# Minibinder design review: CYTH domain-containing protein

The target is a CYTH domain-containing protein: MSENIEREIKISLTKEQYNTAEKLFQWGKIIEQTNFYYIPQQDTGMTSIRVRQIGEKYFLQLKAPISENGALHVKKEYEQQLDSLPKKLTAQELSKLVGRDFPAADLTGSLHTQRKLCTDFDHVEICLDKSEYLGLTDYELELEYTADYPEKPLEILKNAGITQGEAVIGKYARFMERAKKLGKC

Starting minibinder: VATEYEVTIRPTPENRGNDAFDRALREAAAELHALARRGEITPEEFARRLRERLSRGGFKIEEEPR

Folding the sequences together gives this model.
Amino acid sequence: MSENIEREIKISLTKEQYNTAEKLFQWGKIIEQTNFYYIPQQDTGMTSIRVRQIGEKYFLQLKAPISENGALHVKKEYEQQLDSLPKKLTAQELSKLVGRDFPAADLTGSLHTQRKLCTDFDHVEICLDKSEYLGLTDYELELEYTADYPEKPLEILKNAGITQGEAVIGKYARFMERAKKLGKC
Amino acid sequence: VATEYEVTIRPTPENRGNDAFDRALREAAAELHALARRGEITPEEFARRLRERLSRGGFKIEEEPR
């Protein structure tokens, strides 16, 4: 939450590619996190409304789309730490966070992620994610960076045969697609 | 390697609910996307110019590491 502009590259992985990536970098930290997803009672245009739990800490996070052009996406993000996991996010609470009238949002379900973190490259954070939700498991690699394009770790991945196949969609969208298929929302 | 590139802006409290900020951000992003679609700028140049456009609009943007 300290930076006003953040850049991220996302790569969807097969299980085999996950196993390969696991051997490519030094994983200094393993984080167990749970995303609890919320659906607003009215359409707000948000791409994601979630409370992320890590240990005893809860982070309310909202992402709103600004624009997209092919593989390039621009989003606004709002974040607030909470004391606990709410069953419902109130309109007052969300309106204060967003700075505009915003409807209440109801908890719909959760996605659990084991995140392995590599920080061996200056100004780059590499996250290797294994996510479980609604009977599915999927795998993803994310590179967040604050300086130059992360050429070196990307070249290591490319040389190991790790490339993006089809369009990557976010965890919230994947969760919502699965939930809809199962008749849960 | 085809990858998804994401730029995230975290508004300061002063700019939450600020119509001028939201309009400036939307307009700048739209113009810069047009250039990126034509191949005239890279994603790195996109992010740099976006910050500059907002700063020229008078909005306080936190300093970004290079």
């Amino acid at each position: 939450m300290s930076e006003n502009i953040e850049r991220e590259i996302k790569i969807s992985l097969t299980k085999e590619q996950y196993n390969t990536a696991e051997k490519l970098f030094q994983w200094g930290k393993i984080i167990e996190q749970t995303n609890f997803y919320y659906i607003p009672q009215q359409d707000t245009g948000m791409t994601s409304i979630r409370v992320r739990q890590i240990g005893e800490k809860y982070f309310l996070q909202l992402k709103a789309p600004i624009s997209e052009n092919g593989a390039l996406h621009v989003k606004k993000e709002y974040e607030q730490q909470l004391d606990s996991l709410p069953k419902k996010l109130t309109a007052q609470e969300l309106s204060k966070l967003v700075g505009r009238d915003f409807p209440a949002a109801d908890l719909t379900g959760s996605l659990h992620t084991q995140r392995k973190l590599c920080t061996d490259f200056d100004h780059v954070e590499i996250c290797l994610d294994k996510s479980e939700y609604l009977g599915l498991t999927d795998y993803e690699l994310e590179l967040e960076y604050t300086a130059d394009y992360p050429e070196k770790p990307l070249e290591i991945l490319k040389n190991a045969g790790i490339t993006q196949g089809e369009a990557v969609i976010g965890k919230y969208a994947r969760f919502m697609e699965r939930a809809k298929k199962l008749g849960k929302c | 390697v085809a990858t998804e590139y994401e730029v995230t802006i975290r508004p300061t409290p002063e700019n939450r609910g600020n119509d001028a900020f939201d309009r400036a951000l939307r307009e700048a992003a739209a113009e810069l996307h047009a250039l990126a679609r034509r191949g005239e700028i890279t994603p790195e140049e996109f992010a740099r110019r976006l910050r500059e456009r907002l700063s020229r609009g008078g909005f306080k943007i936190e300093e970004e590491p290079r």

All structures and binding changes described here are computational predictions, not experimental observations.

## Binder strand, first helix and loops

Consider D19A/E62P. Relative to the starting binder, which is the initial working design, predicted affinity is lowered. Binder A19 loses the salt bridge that aspartate makes with target R100, while binder P62 settles against target N4. The lost charge pair is a plausible cause, though the edits are not tested separately.

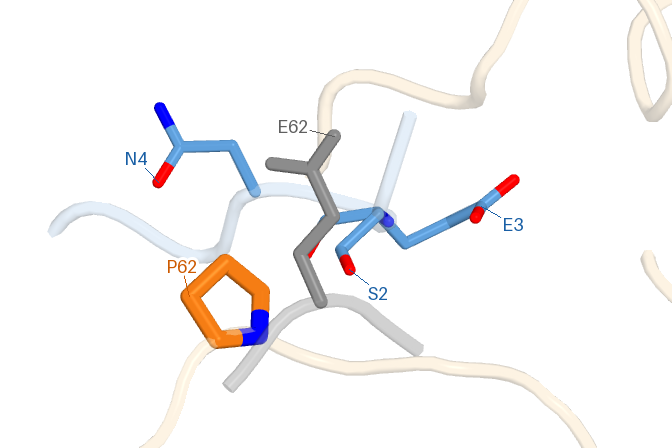
E62P near target S2, E3 and N4, with the old side chain gray, the new one orange and target residues blue. The close-ups each come from a single predicted structure, whose polar contacts are dashed; a bond that most other predictions lack is treated as absent in the text.

Candidate I9V/R37E/I61L/E62D has computed affinity similar to the working design and is not kept. Binder V9 preserves the backbone hydrogen bonds to target K75 and E77, and E37 hydrogen-bonds to target N69. Binder L61 rests on target N4, which D62 only grazes. Losses elsewhere, including binder E44's salt bridge to target R7, may offset the gains.

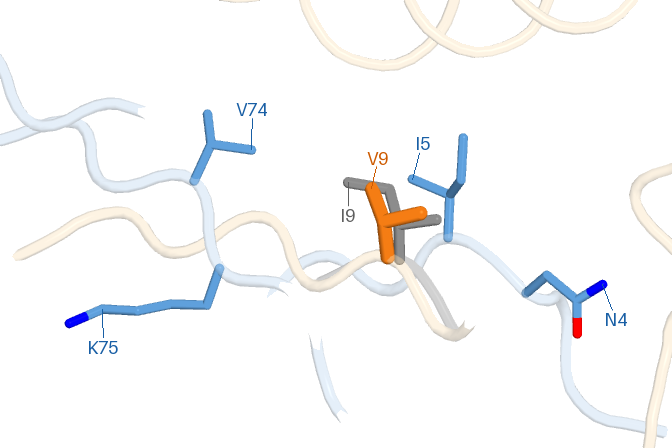
I9V with target N4, I5, V74 and K75.

Binding after P11F/H33L is predicted to be greatly reduced. In the working design, binder P11 lies against target K76, and H33 hydrogen-bonds to target S67 while touching E68, N69 and L72. The candidate cannot be placed reliably on the target, so no new contacts are available to explain the loss.

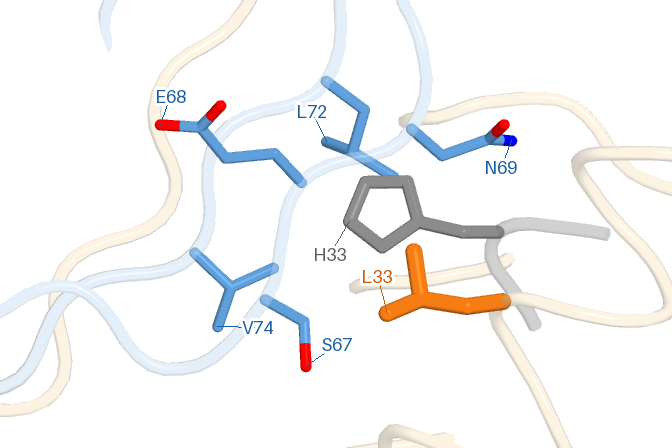
H33L with target S67, E68, N69, L72 and V74.

Built from the working design, A2P/H33F is the stronger predicted binder. Binder P2 packs against target Q164, which alanine hardly reaches. F33 gives up histidine's hydrogen bonds but lies across target S67, E68, N69, L72 and V74. Either edit could help through closer packing.

The binder also shifts: V1 meets target I9 and hydrogen-bonds through its backbone to target Y149, and T3 meets target R7. The backbone pairing of the strand changes register, with binder E4 now opposite target E8 instead of K10. This candidate becomes the working design.

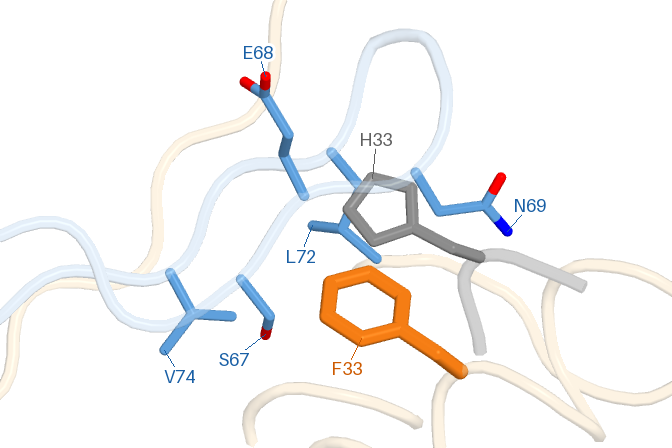
H33F with target S67, E68, N69, L72 and V74.

With N18S/E63P, binding is expected to be compromised. Binder position 18 only skims target R100 before and after, and P63 loses faint contact with target S2 and N4. The binder shifts, but these small contact changes do not explain the decline.

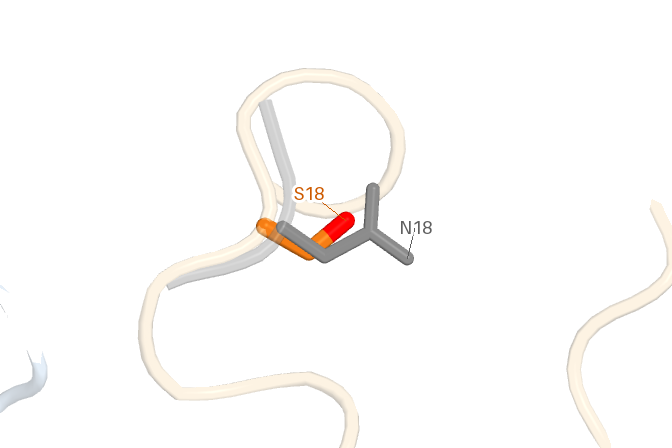
N18S, with the old binder laid onto the new pose and no target residue close enough to draw.

## Strand register and the binder helices

Consider E4R/E44D/R51F/G57K. Predicted affinity falls far below that of the working design. Binder R4 reaches target V168, and its backbone pairs with target K10 instead of E8. In the second helix, D44 keeps the salt bridge to target R7, F51 trades a hydrogen bond to target N4 for packing on target I5, and K57 makes no lasting contact. The shift removes the recently gained V1 and T3 contacts, which may matter more than any single side chain.

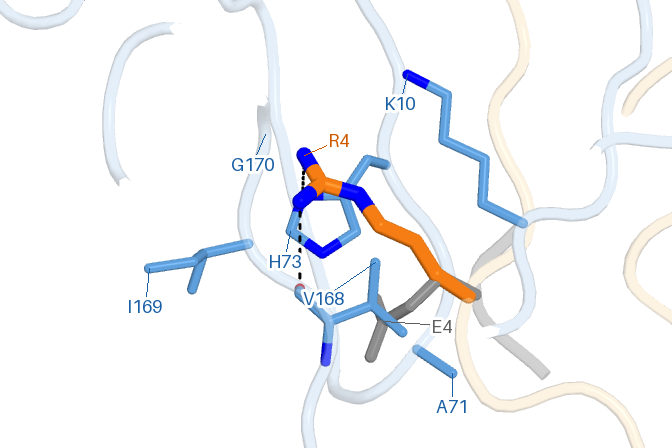
E4R with target K10, A71, H73, V168, I169 and G170, the old binder laid onto the new pose.

Candidate P2T/E6H/I9V/F33H has much lower computed affinity. Binder T2 loosens from target Q164, and H6 replaces a salt bridge to target K75 with a hydrogen bond. V9 keeps its backbone pairing, and H33 regains its bond to target S67. Binder E4 again pairs with target K10 and the same N-terminal contacts disappear, suggesting a problem of overall placement.

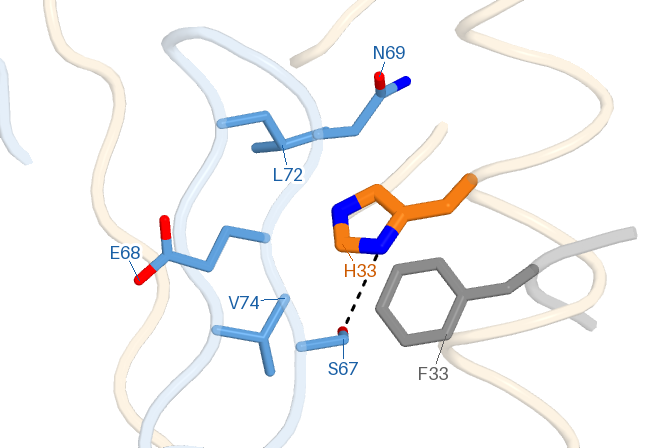
F33H with target S67, E68, N69, L72 and V74.

Modelled binding after D22T/E44Q is sharply reduced. Binder D22 forms salt bridges with target K76 and R100, whereas neutral T22 only hydrogen-bonds to K76. Q44 leaves target R7 for D148 and the backbone of Y149. Lost charge pairing at 22 may contribute, but the register also slips, and neither edit can be blamed alone.

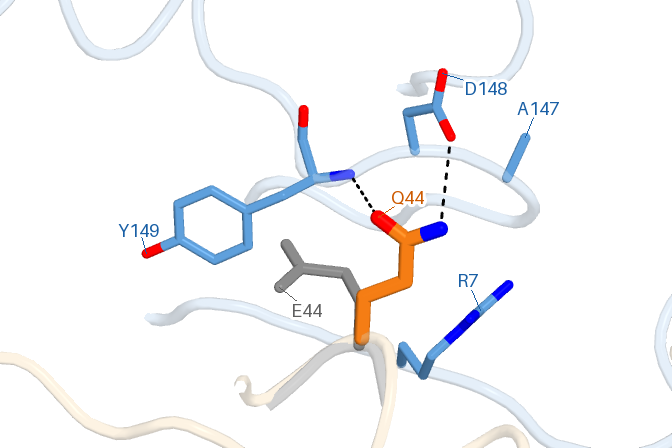
E44Q with target R7, A147, D148 and Y149, the old binder laid onto the new pose.

Built from the same working design, P2S/V7K is by far the weaker predicted binder. It removes the proline that touches target Q164 and the strand valine that rests on target I5 while pairing with target H73 and K75. No dependable bound arrangement emerges. A charged lysine may fit poorly at a nonpolar contact, though this is only an inference.

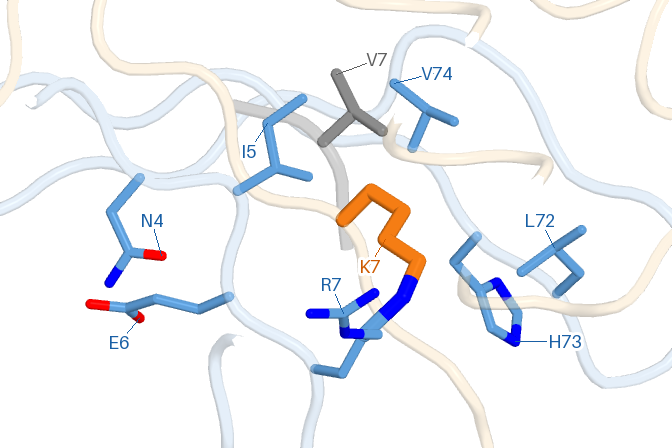
V7K with target N4, I5, E6, R7, L72, H73 and V74.

With E6N/I9V/E44D/R51F, binding is expected to be severely compromised. Binder N6 loses the salt bridge to target K75 and pairs with target E8 instead of target E6. V9 and F51 both touch target I5, and D44 retains the salt bridge to target R7. The new packing apparently cannot make up for another change of register and the loss of the V1 and T3 contacts.

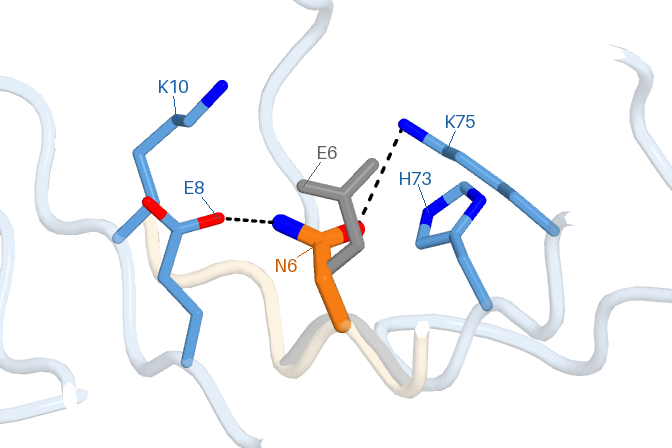
E6N with target E8, K10, H73 and K75, the old binder laid onto the new pose.

Consider R16K/G17A/D22P/L25F. Predicted affinity is greatly lowered. In the working design, binder R16 lies on target Y78 and L97, G17 brushes target V98 to R100, D22 pairs with target K76 and R100, and L25 touches target I66 and K76. The candidate's position is too uncertain to yield contacts. Proline removes a charge and could distort the first helix, but the other edits may contribute.

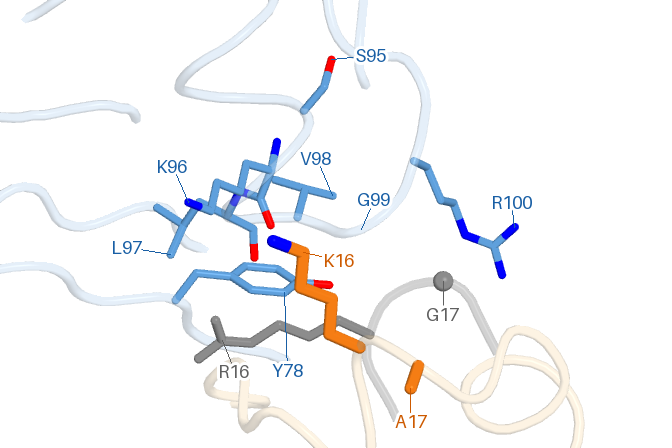
R16K/G17A with target Y78 and S95 through R100, the variant laid onto the earlier design's pose.

Candidate E6N/F33H/R37A/E44T has higher computed affinity and becomes the working design. Binder N6 keeps its backbone pairing with target E6 and removes the like-charge encounter there, at the price of the salt bridge to target K75. H33 hydrogen-bonds to target S67 again, and A37, like the arginine before it, scarcely meets target N69. T44 swaps the salt bridge to target R7 for a hydrogen bond and touches target E3.

The register holds, while binder Y5 gains contact with target A71 and L50 with target V74. Relief of repulsion may help, but E6N and F33H also appear in much weaker candidates, so the credit belongs to the combination.

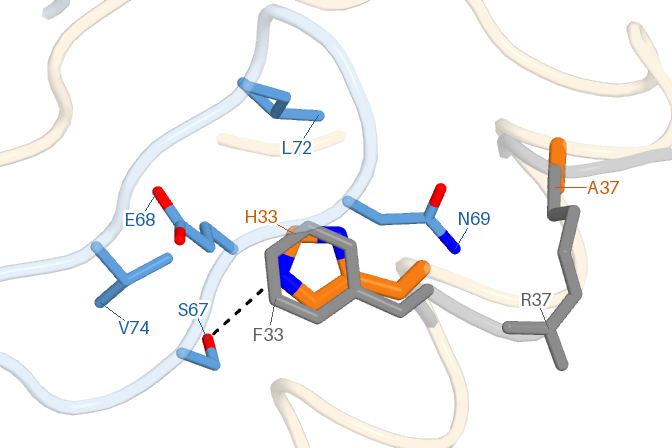
F33H/R37A with target S67, E68, N69, L72 and V74.

## The binder's N-terminal segment and outlying sites

Binding after E4R/E52D is predicted to be essentially unchanged, and the edits are not kept. Binder R4 retains backbone pairing with target E8 and a hydrogen bond to target H73, so reversing this charge seems tolerable. Binder position 52 has no stable target contact with either side chain.

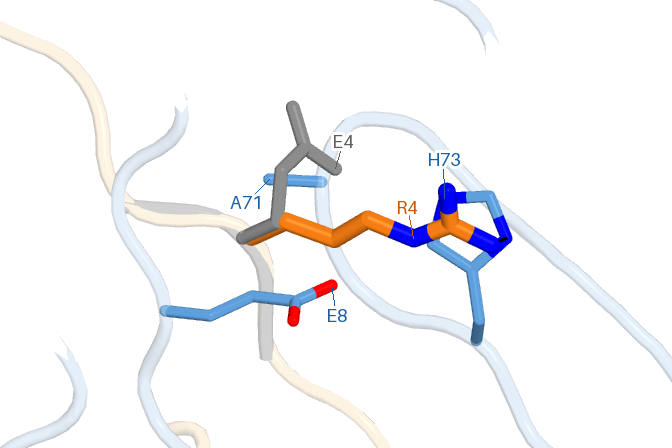
E4R with target E8, A71 and H73.

Built from the working design, E4R/R51F is predicted to be neither stronger nor weaker, and is also set aside. Binder R4 stays opposite target E8, and F51 still touches target N4 without arginine's hydrogen bond. The earlier steep loss involving these edits therefore probably depends on their companion edits or on the surrounding sequence.

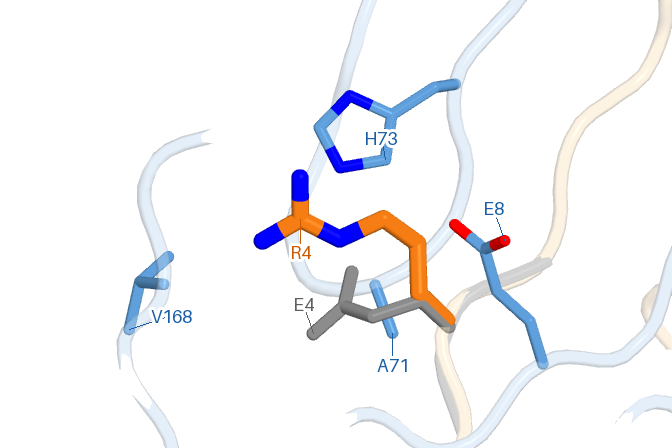
E4R with target E8, A71, H73 and V168.

With P2V/D22N/A29S/E63I, binding is expected to be badly compromised. Binder V2 moves from target Q164 to G165 and A167. N22 has only a hydrogen bond to target K76 in place of the salt bridges, S29 remains marginal, and I63 makes no persistent contact. Lost charge pairing and a slip of binder E4 back to target K10 are both plausible causes.

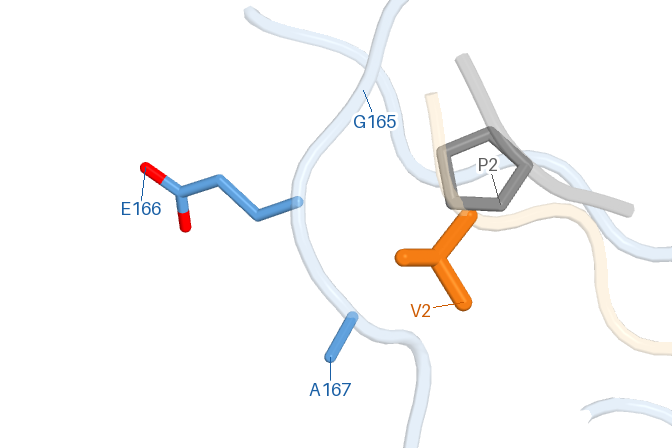
P2V with target G165, E166 and A167, the old binder laid onto the new pose.

Consider E4S/N6E/I9V/E64R. Predicted affinity is much lower than for the working design. Binder S4 loses the hydrogen bond to target H73 and pairs with target K10. Binder E6 gains salt bridges to target K63 and K75 but sits near negatively charged target E8. V9 keeps its pairing, and R64 exchanges repulsion from target E6 for a backbone hydrogen bond to target E3. The gains apparently fail to offset the shifted strand and displaced N-terminus.

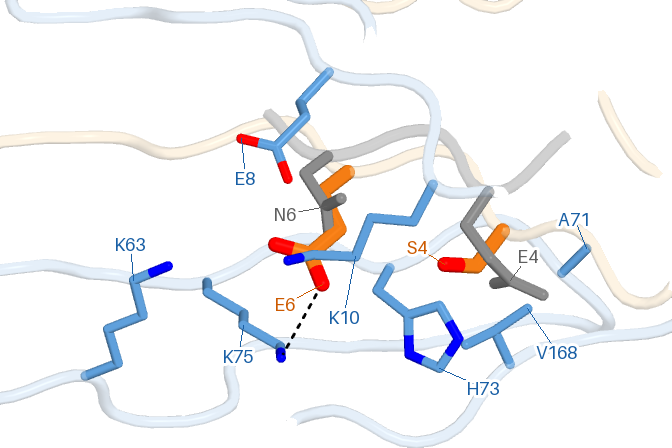
N6E/E4S with target E8, K10, K63, A71, H73, K75 and V168, the old binder laid onto the new pose.

## The whole interface

The best design overall carries A2P/E6N/R37A/E44T relative to the start, with histidine restored at 33. It is predicted to bind far better than the starting binder, and its interface is modelled with confidence.

Final sequence: VPTEYNVTIRPTPENRGNDAFDRALREAAAELHALAARGEITPTEFARRLRERLSRGGFKIEEEPR

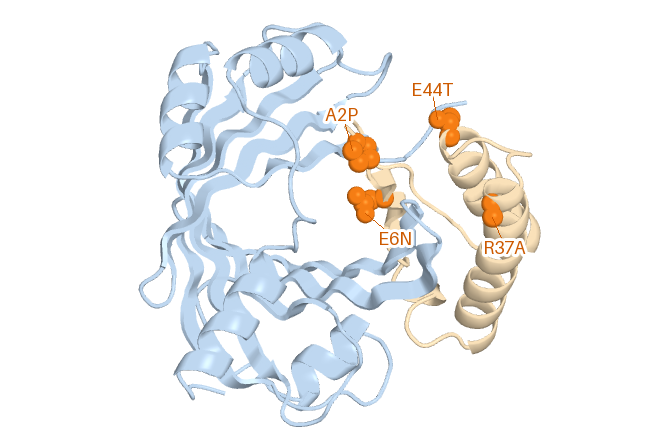
The final complex, with the target pale blue, the binder pale orange and side chains that differ from the start as orange spheres.

The predictions favor a binder strand paired along both edges: positions 4 and 6 with target E8 and E6, and positions 5, 7 and 9 with the target stretch from A71 to E77. In this register, binder V1 reaches target I9 and Y149, P2 rests on target Q164, and T3 meets target R7. Position 4 accepts glutamate or arginine. The best design has neutral asparagine at 6, with aromatic Y5 and nonpolar V7 against target I5.

Around the strand, the predictions favor acidic binder residues at 19 and 22, both facing target R100 and the latter also K76. Histidine or phenylalanine can serve at 33 beside the target's S67 to L72 segment. Nonpolar binder L25 covers target I66, F46 and L50 cover target V74, and a small polar residue at 44 can suffice beside target R7.

The clearest thing to avoid is a slip that pairs binder position 4 with target K10 and displaces the N-terminus, since every candidate that returns to that register is predicted to be far weaker. Removing the acids at 19 or 22, replacing P2, and placing lysine at 7 also look unfavorable, as does P11F/H33L. Each of these preferences is inferred from edits made in combination.